# Fitting an antibody to a BrnT family toxin

This site on a bacterial BrnT family toxin poses a mixed chemical problem. Aromatic and aliphatic side chains lie among charges of both signs, spread over helices, strands and loops. A binder must cover the greasy patches while giving partners to the polar groups it buries.

Target: MKLVWDTQKRNKNLQKHGLAFEDADQVFMRPTLEFLDDRFEYGEDRWIAIGMLGVQCVALVYTEQGEALRVISMRKATKEEQNAYEKAVLF

Starting antibody Fv: VH: QVKLVESGGGVVQPGRSLRLSCEASGFTFSYSDTHWVRQAPGKGLEWVAVITNNAGRKYYADSVKGRFTISRDNSKNTVFMQMDSLRAEDTAVYYCHRNDYESLIPFDYWGQGTLVTVSS VL: DIQMTQSPSTLSASVGDRVTITCRASQSIGNFLAWYQQKAGKAPKLLIYKASSLQSGVPSRFSGSGSETDFTLTISSLQPDDVATYYCQQLDMYPFTFGQGTKVEIK

The predicted pose of the binder on its target:
Amino acid sequence: MKLVWDTQKRNKNLQKHGLAFEDADQVFMRPTLEFLDDRFEYGEDRWIAIGMLGVQCVALVYTEQGEALRVISMRKATKEEQNAYEKAVLF
Amino acid sequence: QVKLVESGGGVVQPGRSLRLSCEASGFTFSYSDTHWVRQAPGKGLEWVAVITNNAGRKYYADSVKGRFTISRDNSKNTVFMQMDSLRAEDTAVYYCHRNDYESLIPFDYWGQGTLVTVSS
Amino acid sequence: DIQMTQSPSTLSASVGDRVTITCRASQSIGNFLAWYQQKAGKAPKLLIYKASSLQSGVPSRFSGSGSETDFTLTISSLQPDDVATYYCQQLDMYPFTFGQGTKVEIK
Repeated sequence: MKLVWDTQKRNKNLQKHGLAFEDADQVFMRPTLEFLDDRFEYGEDRWIAIGMLGVQCVALVYTEQGEALRVISMRKATKEEQNAYEKAVLF
Repeated sequence: QVKLVESGGGVVQPGRSLRLSCEASGFTFSYSDTHWVRQAPGKGLEWVAVITNNAGRKYYADSVKGRFTISRDNSKNTVFMQMDSLRAEDTAVYYCHRNDYESLIPFDYWGQGTLVTVSS
Repeated sequence: DIQMTQSPSTLSASVGDRVTITCRASQSIGNFLAWYQQKAGKAPKLLIYKASSLQSGVPSRFSGSGSETDFTLTISSLQPDDVATYYCQQLDMYPFTFGQGTKVEIK
């Protein structure tokens, strides 16, 4: 899987959330619960993926860019997001 | 109630192609993934591919990667698998499989399978 | 890929016997393991999910246990209706690999 990102956003996200965009490929190797992010009119389809990074449930925002995924943000999932993930994708 | 029906199986020579269909009917629970699982005659189950419900992300077993392509047409509630460069070892019954969740109790749906025979 | 090693490959037992089938993962999968039953000529049927949770409609003589790498399916008292092949599947990481199966027969 090919990932791309804006370097400033990657650095801000790491500083704010302690999560590196380089680790997003690990999230995608496991099941994700995905929603179209319709909070704004972005001019592109943005997805929210709820998934696992190790034992941590995370929320990852991304968009498709050609054959690559462009990572926009990654944070710890809320309790509600983790509960939704467990209902939807975990046995 | 959800019903899954596979179709598109048949007998083909090595190197040829087939397209499988998995048609779902009835009420479907939201946000389920559709998997293909195959079983060679007298052998065990092998997971083949998945297409995820919303984003349509696709994953493949190494044994089929680059040769098989999963896709869907949501307007027809149908998942497809294009199988190119078929080999004798692809001979199997192909099942489509969906898990839908409601209140943490999974609903387990399998089709009846469609037979693909690749013979030289 | 996570390899699932199932044992035994075949098992022959009498009606009423306690039957155990084991499944071992090549790396930790937490509790993301399912057990399936498949009768001849039929599609598989889910028995156990999350390693130990019994699917609705499955008789209580079936149980699952284990976590991480070592898992067991137990039939407390084998019945004629339990003649089938049983598979484990890990659901932690793509590809969602199956064990090779255990065929259970009545003596």

Numbering runs sequentially along each chain, not by an antibody scheme. Binder residues are marked heavy or light, and all others belong to the target. Every structure and outcome here is predicted by computer, and no binding has been measured.

At the start, heavy CDR-H2 meets target F28, E34 and W47, and light CDR-L3 follows M29, R30 and P31. Both chains gather around the target's last residue, F91.

## 1. Heavy 104 and light 96

The first mutant swaps L to I at heavy position 104 and F to R at light position 96, and it comes out far behind the starting design in the prediction. Heavy L104 rests against target K87, and light F96 against P31. The mutant cannot be placed reliably, but a charge beside a nonpolar proline ring is a plausible liability.

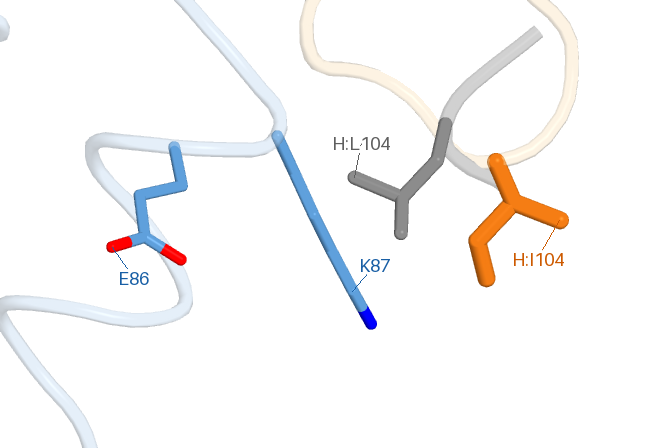
The swap L to I at heavy 104, overlaid on the earlier pose near target E86 and K87, with the old side chain gray, the new one orange and the target blue. Throughout, dashed lines are the polar contacts of just the one model drawn; some don't hold up in repeat predictions, and the text doesn't count them.

## 2. Heavy 55 and heavy 101

With A to G at heavy position 55 and Y to V at heavy position 101, the prediction puts the mutant far behind. Heavy A55 touches target E34 and W47, while heavy Y101 spans K87, A88 and F91. Both swaps remove surface, though without a trustworthy pose neither can be singled out.

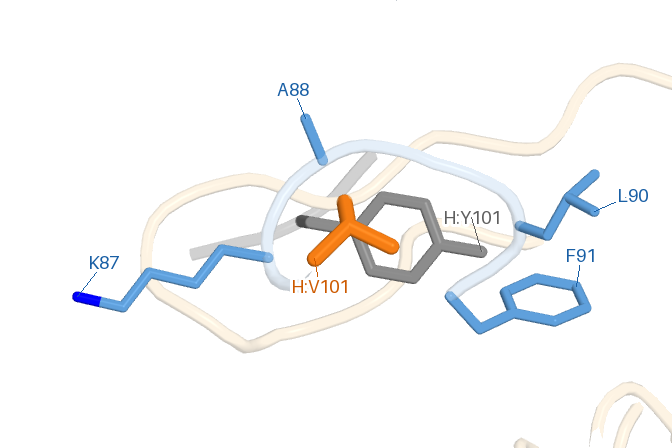
Y to V at heavy 101, with target K87, A88, L90 and F91.

## 3. Heavy 56 and light 31

Swapping G to L at heavy position 56 and N to S at light position 31 brings the mutant out ahead in the prediction. Where glycine made no lasting contact, leucine reaches target W47, Y62 and E64, plausibly covering exposed aromatic surface. Light 31 stays clear of the target in both forms. Nearby, heavy N54 trades its hydrogen bond to the E34 backbone for bonds to the E34 and Y62 side chains, and heavy R57 gains one to the F28 backbone. This becomes the best design so far.

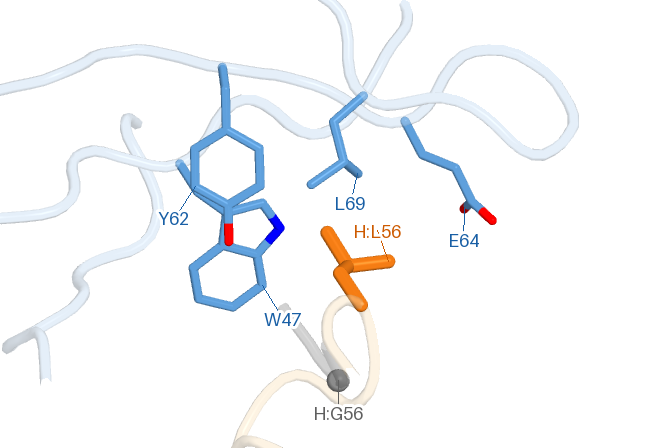
G to L at heavy 56, with the old binder overlaid on the new pose, beside target W47, Y62, E64 and L69.

## 4. Heavy 53 and light 32

N to F at heavy position 53 and F to Y at light position 32 together come out ahead in the prediction. Heavy 53, previously out of contact, now lays a ring against target E34 and W47. Light 32 goes from grazing R30 and F91 to resting on F91. Either added aromatic contact could explain the gain, and both swaps are carried forward.

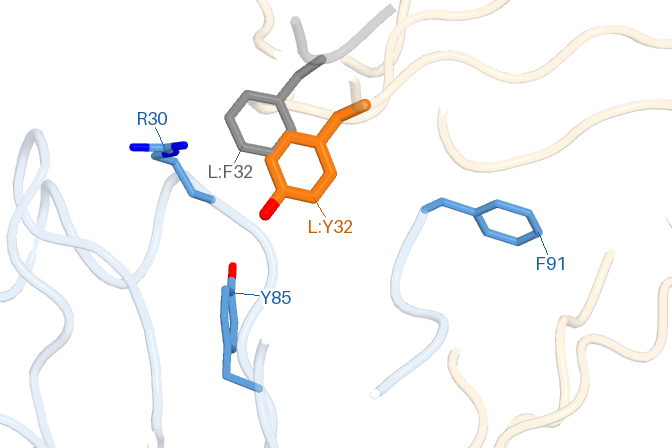
F to Y at light 32, with target R30, Y85 and F91.

## 5. Heavy 104 and light 94

The mutant with L to R at heavy position 104 and Y to V at light position 94 falls far behind in the prediction. Valine keeps the tyrosine's backbone hydrogen bond and nonpolar contact with target M29, although heavy Y59 loses touch with M29. Heavy 104 gives up a faint contact with K87. Repulsion between arginine and that lysine is conceivable, but these small contact changes hardly explain so large a drop.

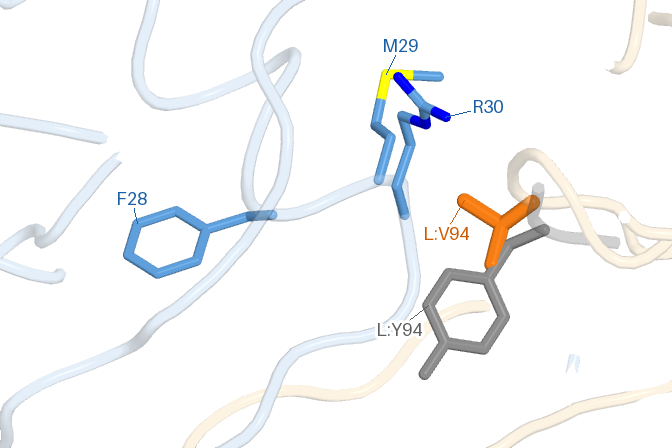
Y to V at light 94, with target F28, M29 and R30.

## 6. Heavy 57 and heavy 59

R to Y at heavy position 57, paired with Y to M at heavy position 59, lands far behind in the prediction. Heavy R57 lies along target M1, F28 and L69, hydrogen-bonds to T32 and the F28 backbone, and forms a salt bridge with E34. Heavy Y59 also bonds to the F28 backbone and touches M29. No dependable pose emerges, probably because the replacements cannot rebuild this polar network.

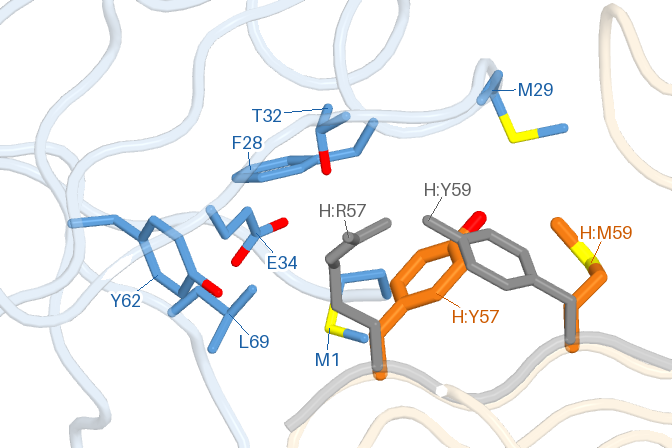
R to Y at heavy 57 and Y to M at heavy 59, overlaid on the earlier pose near target F28, M29, T32 and E34.

## 7. Heavy 33 and heavy 106

The prediction places D to N at heavy position 33, with P to V at heavy position 106, ahead. The aspartate had no stable partner, whereas asparagine hydrogen-bonds to the backbone of target F91. A neutral donor should suit this chain end better than an acid does. Valine also turns the proline's glancing contact with V89 into a fuller one. The pair joins the best design so far.

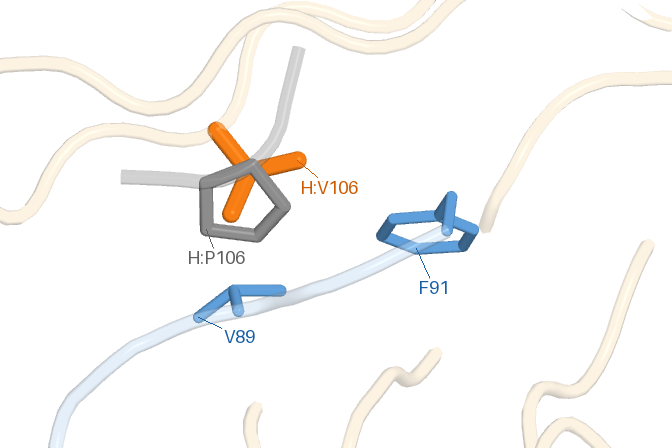
P to V at heavy 106, with target V89 and F91.

## 8. Heavy 57 and light 94

A mutant carrying R to W at heavy position 57 and Y to F at light position 94 comes out far behind in the prediction. Tryptophan still covers target M1, F28 and L69 and finds a hydrogen bond to Y62, but the E34 salt bridge and the bonds to F28 and T32 vanish. Light F94 shifts to R30 and P31, losing the backbone bond to M29. Nonpolar coverage apparently cannot repay these polar losses.

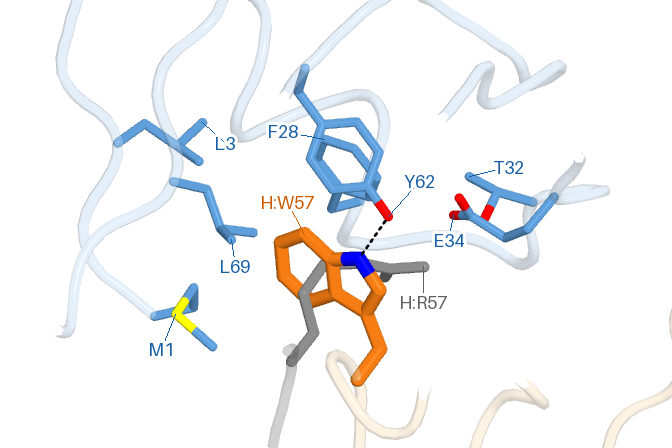
R to W at heavy 57, with target M1, F28, T32, E34, Y62 and L69.

## 9. Heavy 54 and heavy 59

Swapping N to M at heavy position 54 and Y to V at heavy position 59 leaves the mutant far behind in the prediction. Heavy N54 sits against target W47 and bonds to Y62, while heavy Y59 bonds to the F28 backbone. Neither replacement can donate a side-chain hydrogen bond, which may be why no reliable pose is found.

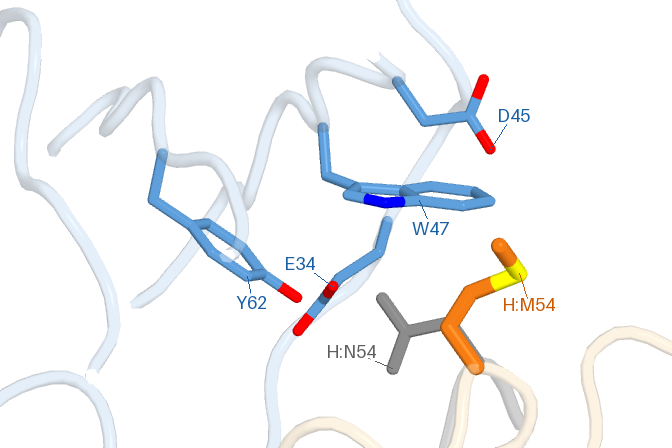
N to M at heavy 54, overlaid on the earlier pose near target E34, D45, W47 and Y62.

## 10. Heavy 54 and heavy 57

For N to H at heavy position 54 with R to Q at heavy position 57, the predicted result is far behind. Both new residues hydrogen-bond to target E34 and Y62, and histidine retains the W47 contact. Glutamine, however, loses the salt bridge, the bonds to F28 and T32, and the reach to L69. Neutral donors seem a poor substitute for arginine here, though the histidine may share the blame.

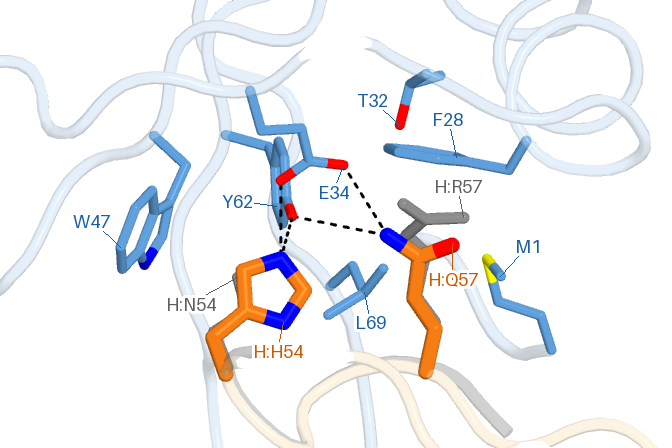
R to Q at heavy 57 and N to H at heavy 54, with target F28, T32, E34, W47 and Y62.

## 11. Heavy 56 and light 91

L to F at heavy position 56 and L to I at light position 91 come out behind in the prediction. Heavy L56 now rests on target E64 and L69, and phenylalanine extends this to W47 and Y62. Light 91 touches F91 either way. The contacts do not explain the setback, and a broader footprint is evidently no guarantee of a better fit.

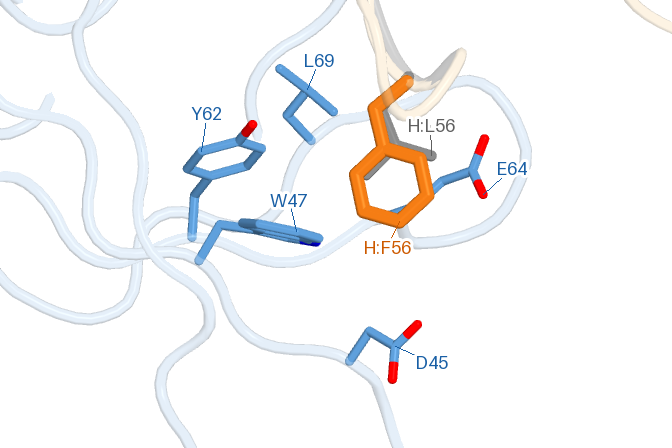
L to F at heavy 56, with target W47, Y62, E64 and L69.

## 12. Light 92 and light 94

With D to Y at light position 92 and Y to R at light position 94, the mutant ends up behind in the prediction. Light 92 exchanges its salt bridge to target R30 for hydrogen bonds and packing. Light R94 bonds to the F28 and R30 backbones but leaves M29. Removing an acid and adding a base next to R30 probably worsens the charge match.

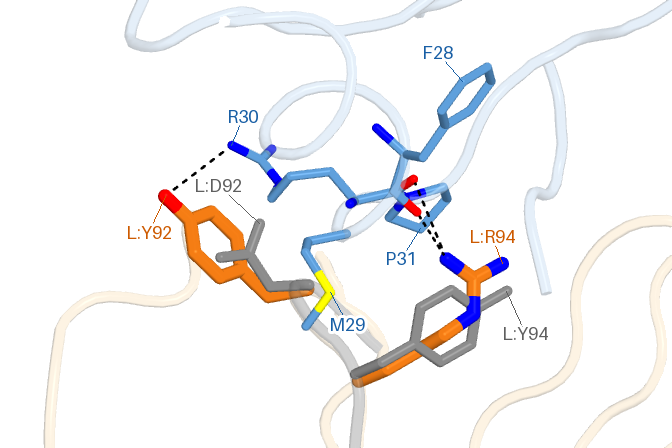
Y to R at light 94 and D to Y at light 92, with target F28, M29, R30 and P31.

## 13. Heavy 31 and heavy 101

Y to T at heavy position 31 and Y to S at heavy position 101 come out about level in the prediction. Heavy 31 loses its contact with target E34. Heavy 101 gives up a bond to the K87 backbone and its hold on A88, and only brushes V89. Light K50 picks up K87 and V89, perhaps compensating. The best design so far keeps both tyrosines.

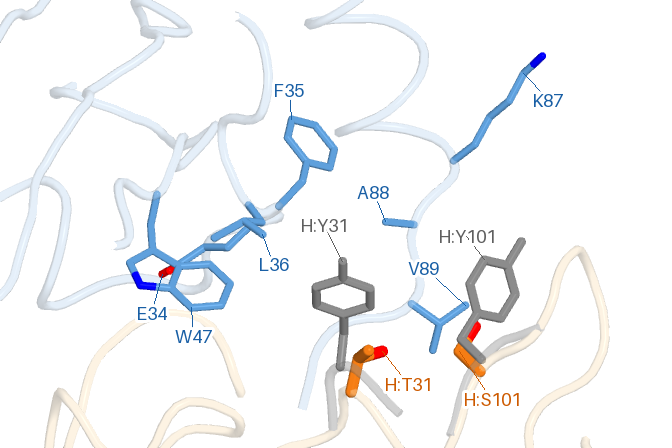
Y to S at heavy 101 and Y to T at heavy 31, with target E34, K87, A88 and V89.

## 14. Heavy 99 and heavy 101

The prediction sets N to Q at heavy position 99, with Y to I at heavy position 101, far behind. Heavy 99 loosens its contact with target F91, and heavy N33 loses its bond there. Heavy I101 leaves K87, A88 and V89 for E34 and W47, suggesting a rearranged interface. Since serine was tolerated at 101, losing the ring is unlikely to be the whole cause.

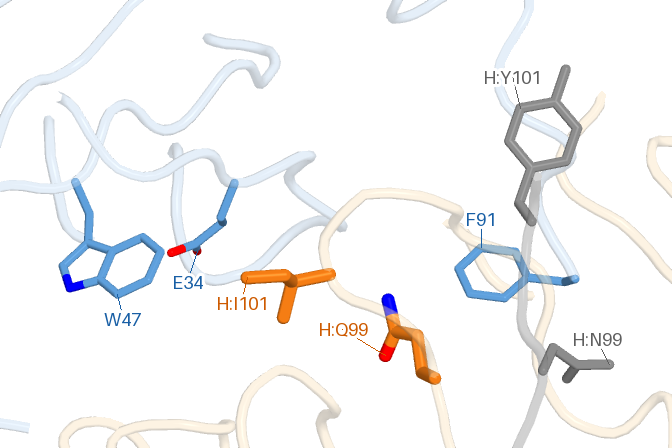
Y to I at heavy 101 and N to Q at heavy 99, with the old binder overlaid on the new pose, beside target E34, W47 and F91.

## 15. Heavy 31 and heavy 53

Swapping Y to D at heavy position 31 and F back to N at heavy position 53 puts the mutant behind in the prediction. Both positions lose contact with target E34, and heavy 53 also leaves W47. Because threonine was tolerated at heavy 31, the likelier causes are the missing ring at 53 or the new acid near E34.

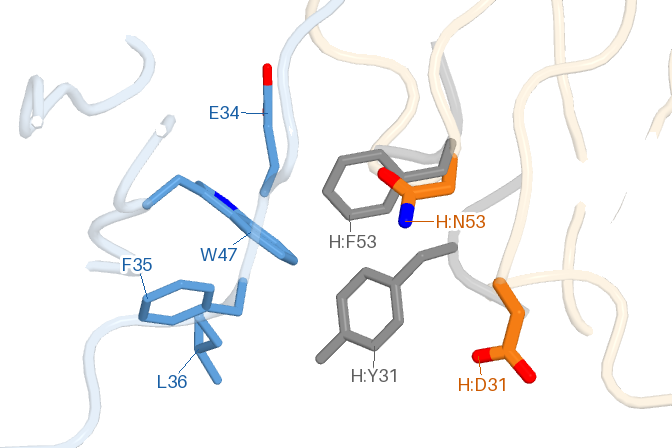
Y to D at heavy 31 and F to N at heavy 53, with target E34, F35, L36 and W47.

## 16. Heavy 99 and light 94

A mutant with N to I at heavy position 99 and Y to I at light position 94 runs roughly even in the prediction. Heavy I99 still meets target F91, and light I94 preserves both the backbone bond and the packing with M29. Those retained contacts plausibly explain the tolerance. Neither swap is kept.

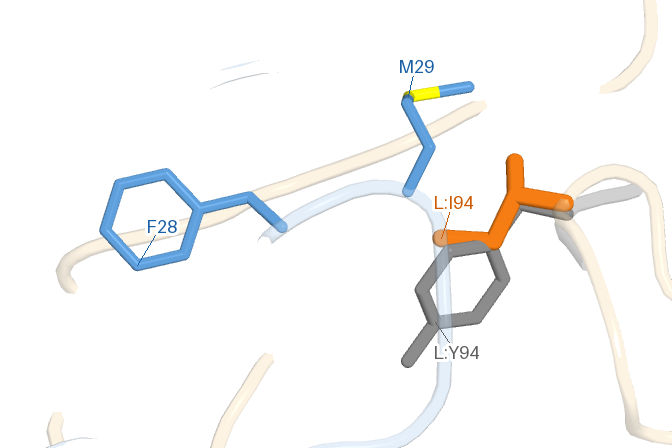
Y to I at light 94, with target F28 and M29.

## What this target wants

The best design overall is mutant 7, which comes out far ahead of the start in the prediction, with a confidently modelled interface. It carries heavy N33, F53, L56 and V106, and light S31 and Y32.

Final design: VH: QVKLVESGGGVVQPGRSLRLSCEASGFTFSYSNTHWVRQAPGKGLEWVAVITFNALRKYYADSVKGRFTISRDNSKNTVFMQMDSLRAEDTAVYYCHRNDYESLIVFDYWGQGTLVTVSS VL: DIQMTQSPSTLSASVGDRVTITCRASQSIGSYLAWYQQKAGKAPKLLIYKASSLQSGVPSRFSGSGSETDFTLTISSLQPDDVATYYCQQLDMYPFTFGQGTKVEIK

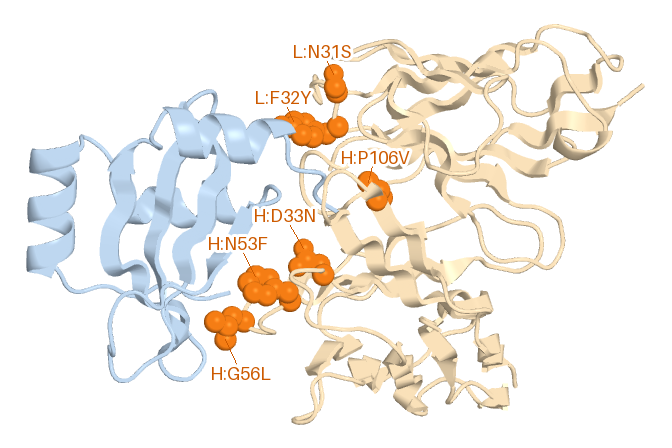
The final complex, with the target pale blue, the binder pale orange and side chains that differ from the start as orange spheres.

Swaps always came in pairs, so individual preferences remain inferences. The predictions favor a polar core in CDR-H2, with heavy R57 pairing with target E34, heavy Y59 bonding to the F28 backbone and heavy N54 to Y62. Every mutant that altered one of these fell far behind. Around this core they favor nonpolar cover, with a ring at heavy 53 against W47 and leucine at heavy 56.

At the target's tail, the predictions favor a neutral donor at heavy 33 for the F91 backbone and valine at heavy 106 for V89. In CDR-L3 they favor an acid at light 92 opposite R30, and tyrosine or isoleucine at light 94 holding M29. Heavy 31, 99 and 101 accept some replacements but are not freely variable.

The predictions argue against trading salt bridges for bulk or neutral hydrogen bonds, and against arginine at light 94, light 96 or heavy 104. They also give reason for caution with valine or isoleucine at heavy 101, and with any swap at heavy 104.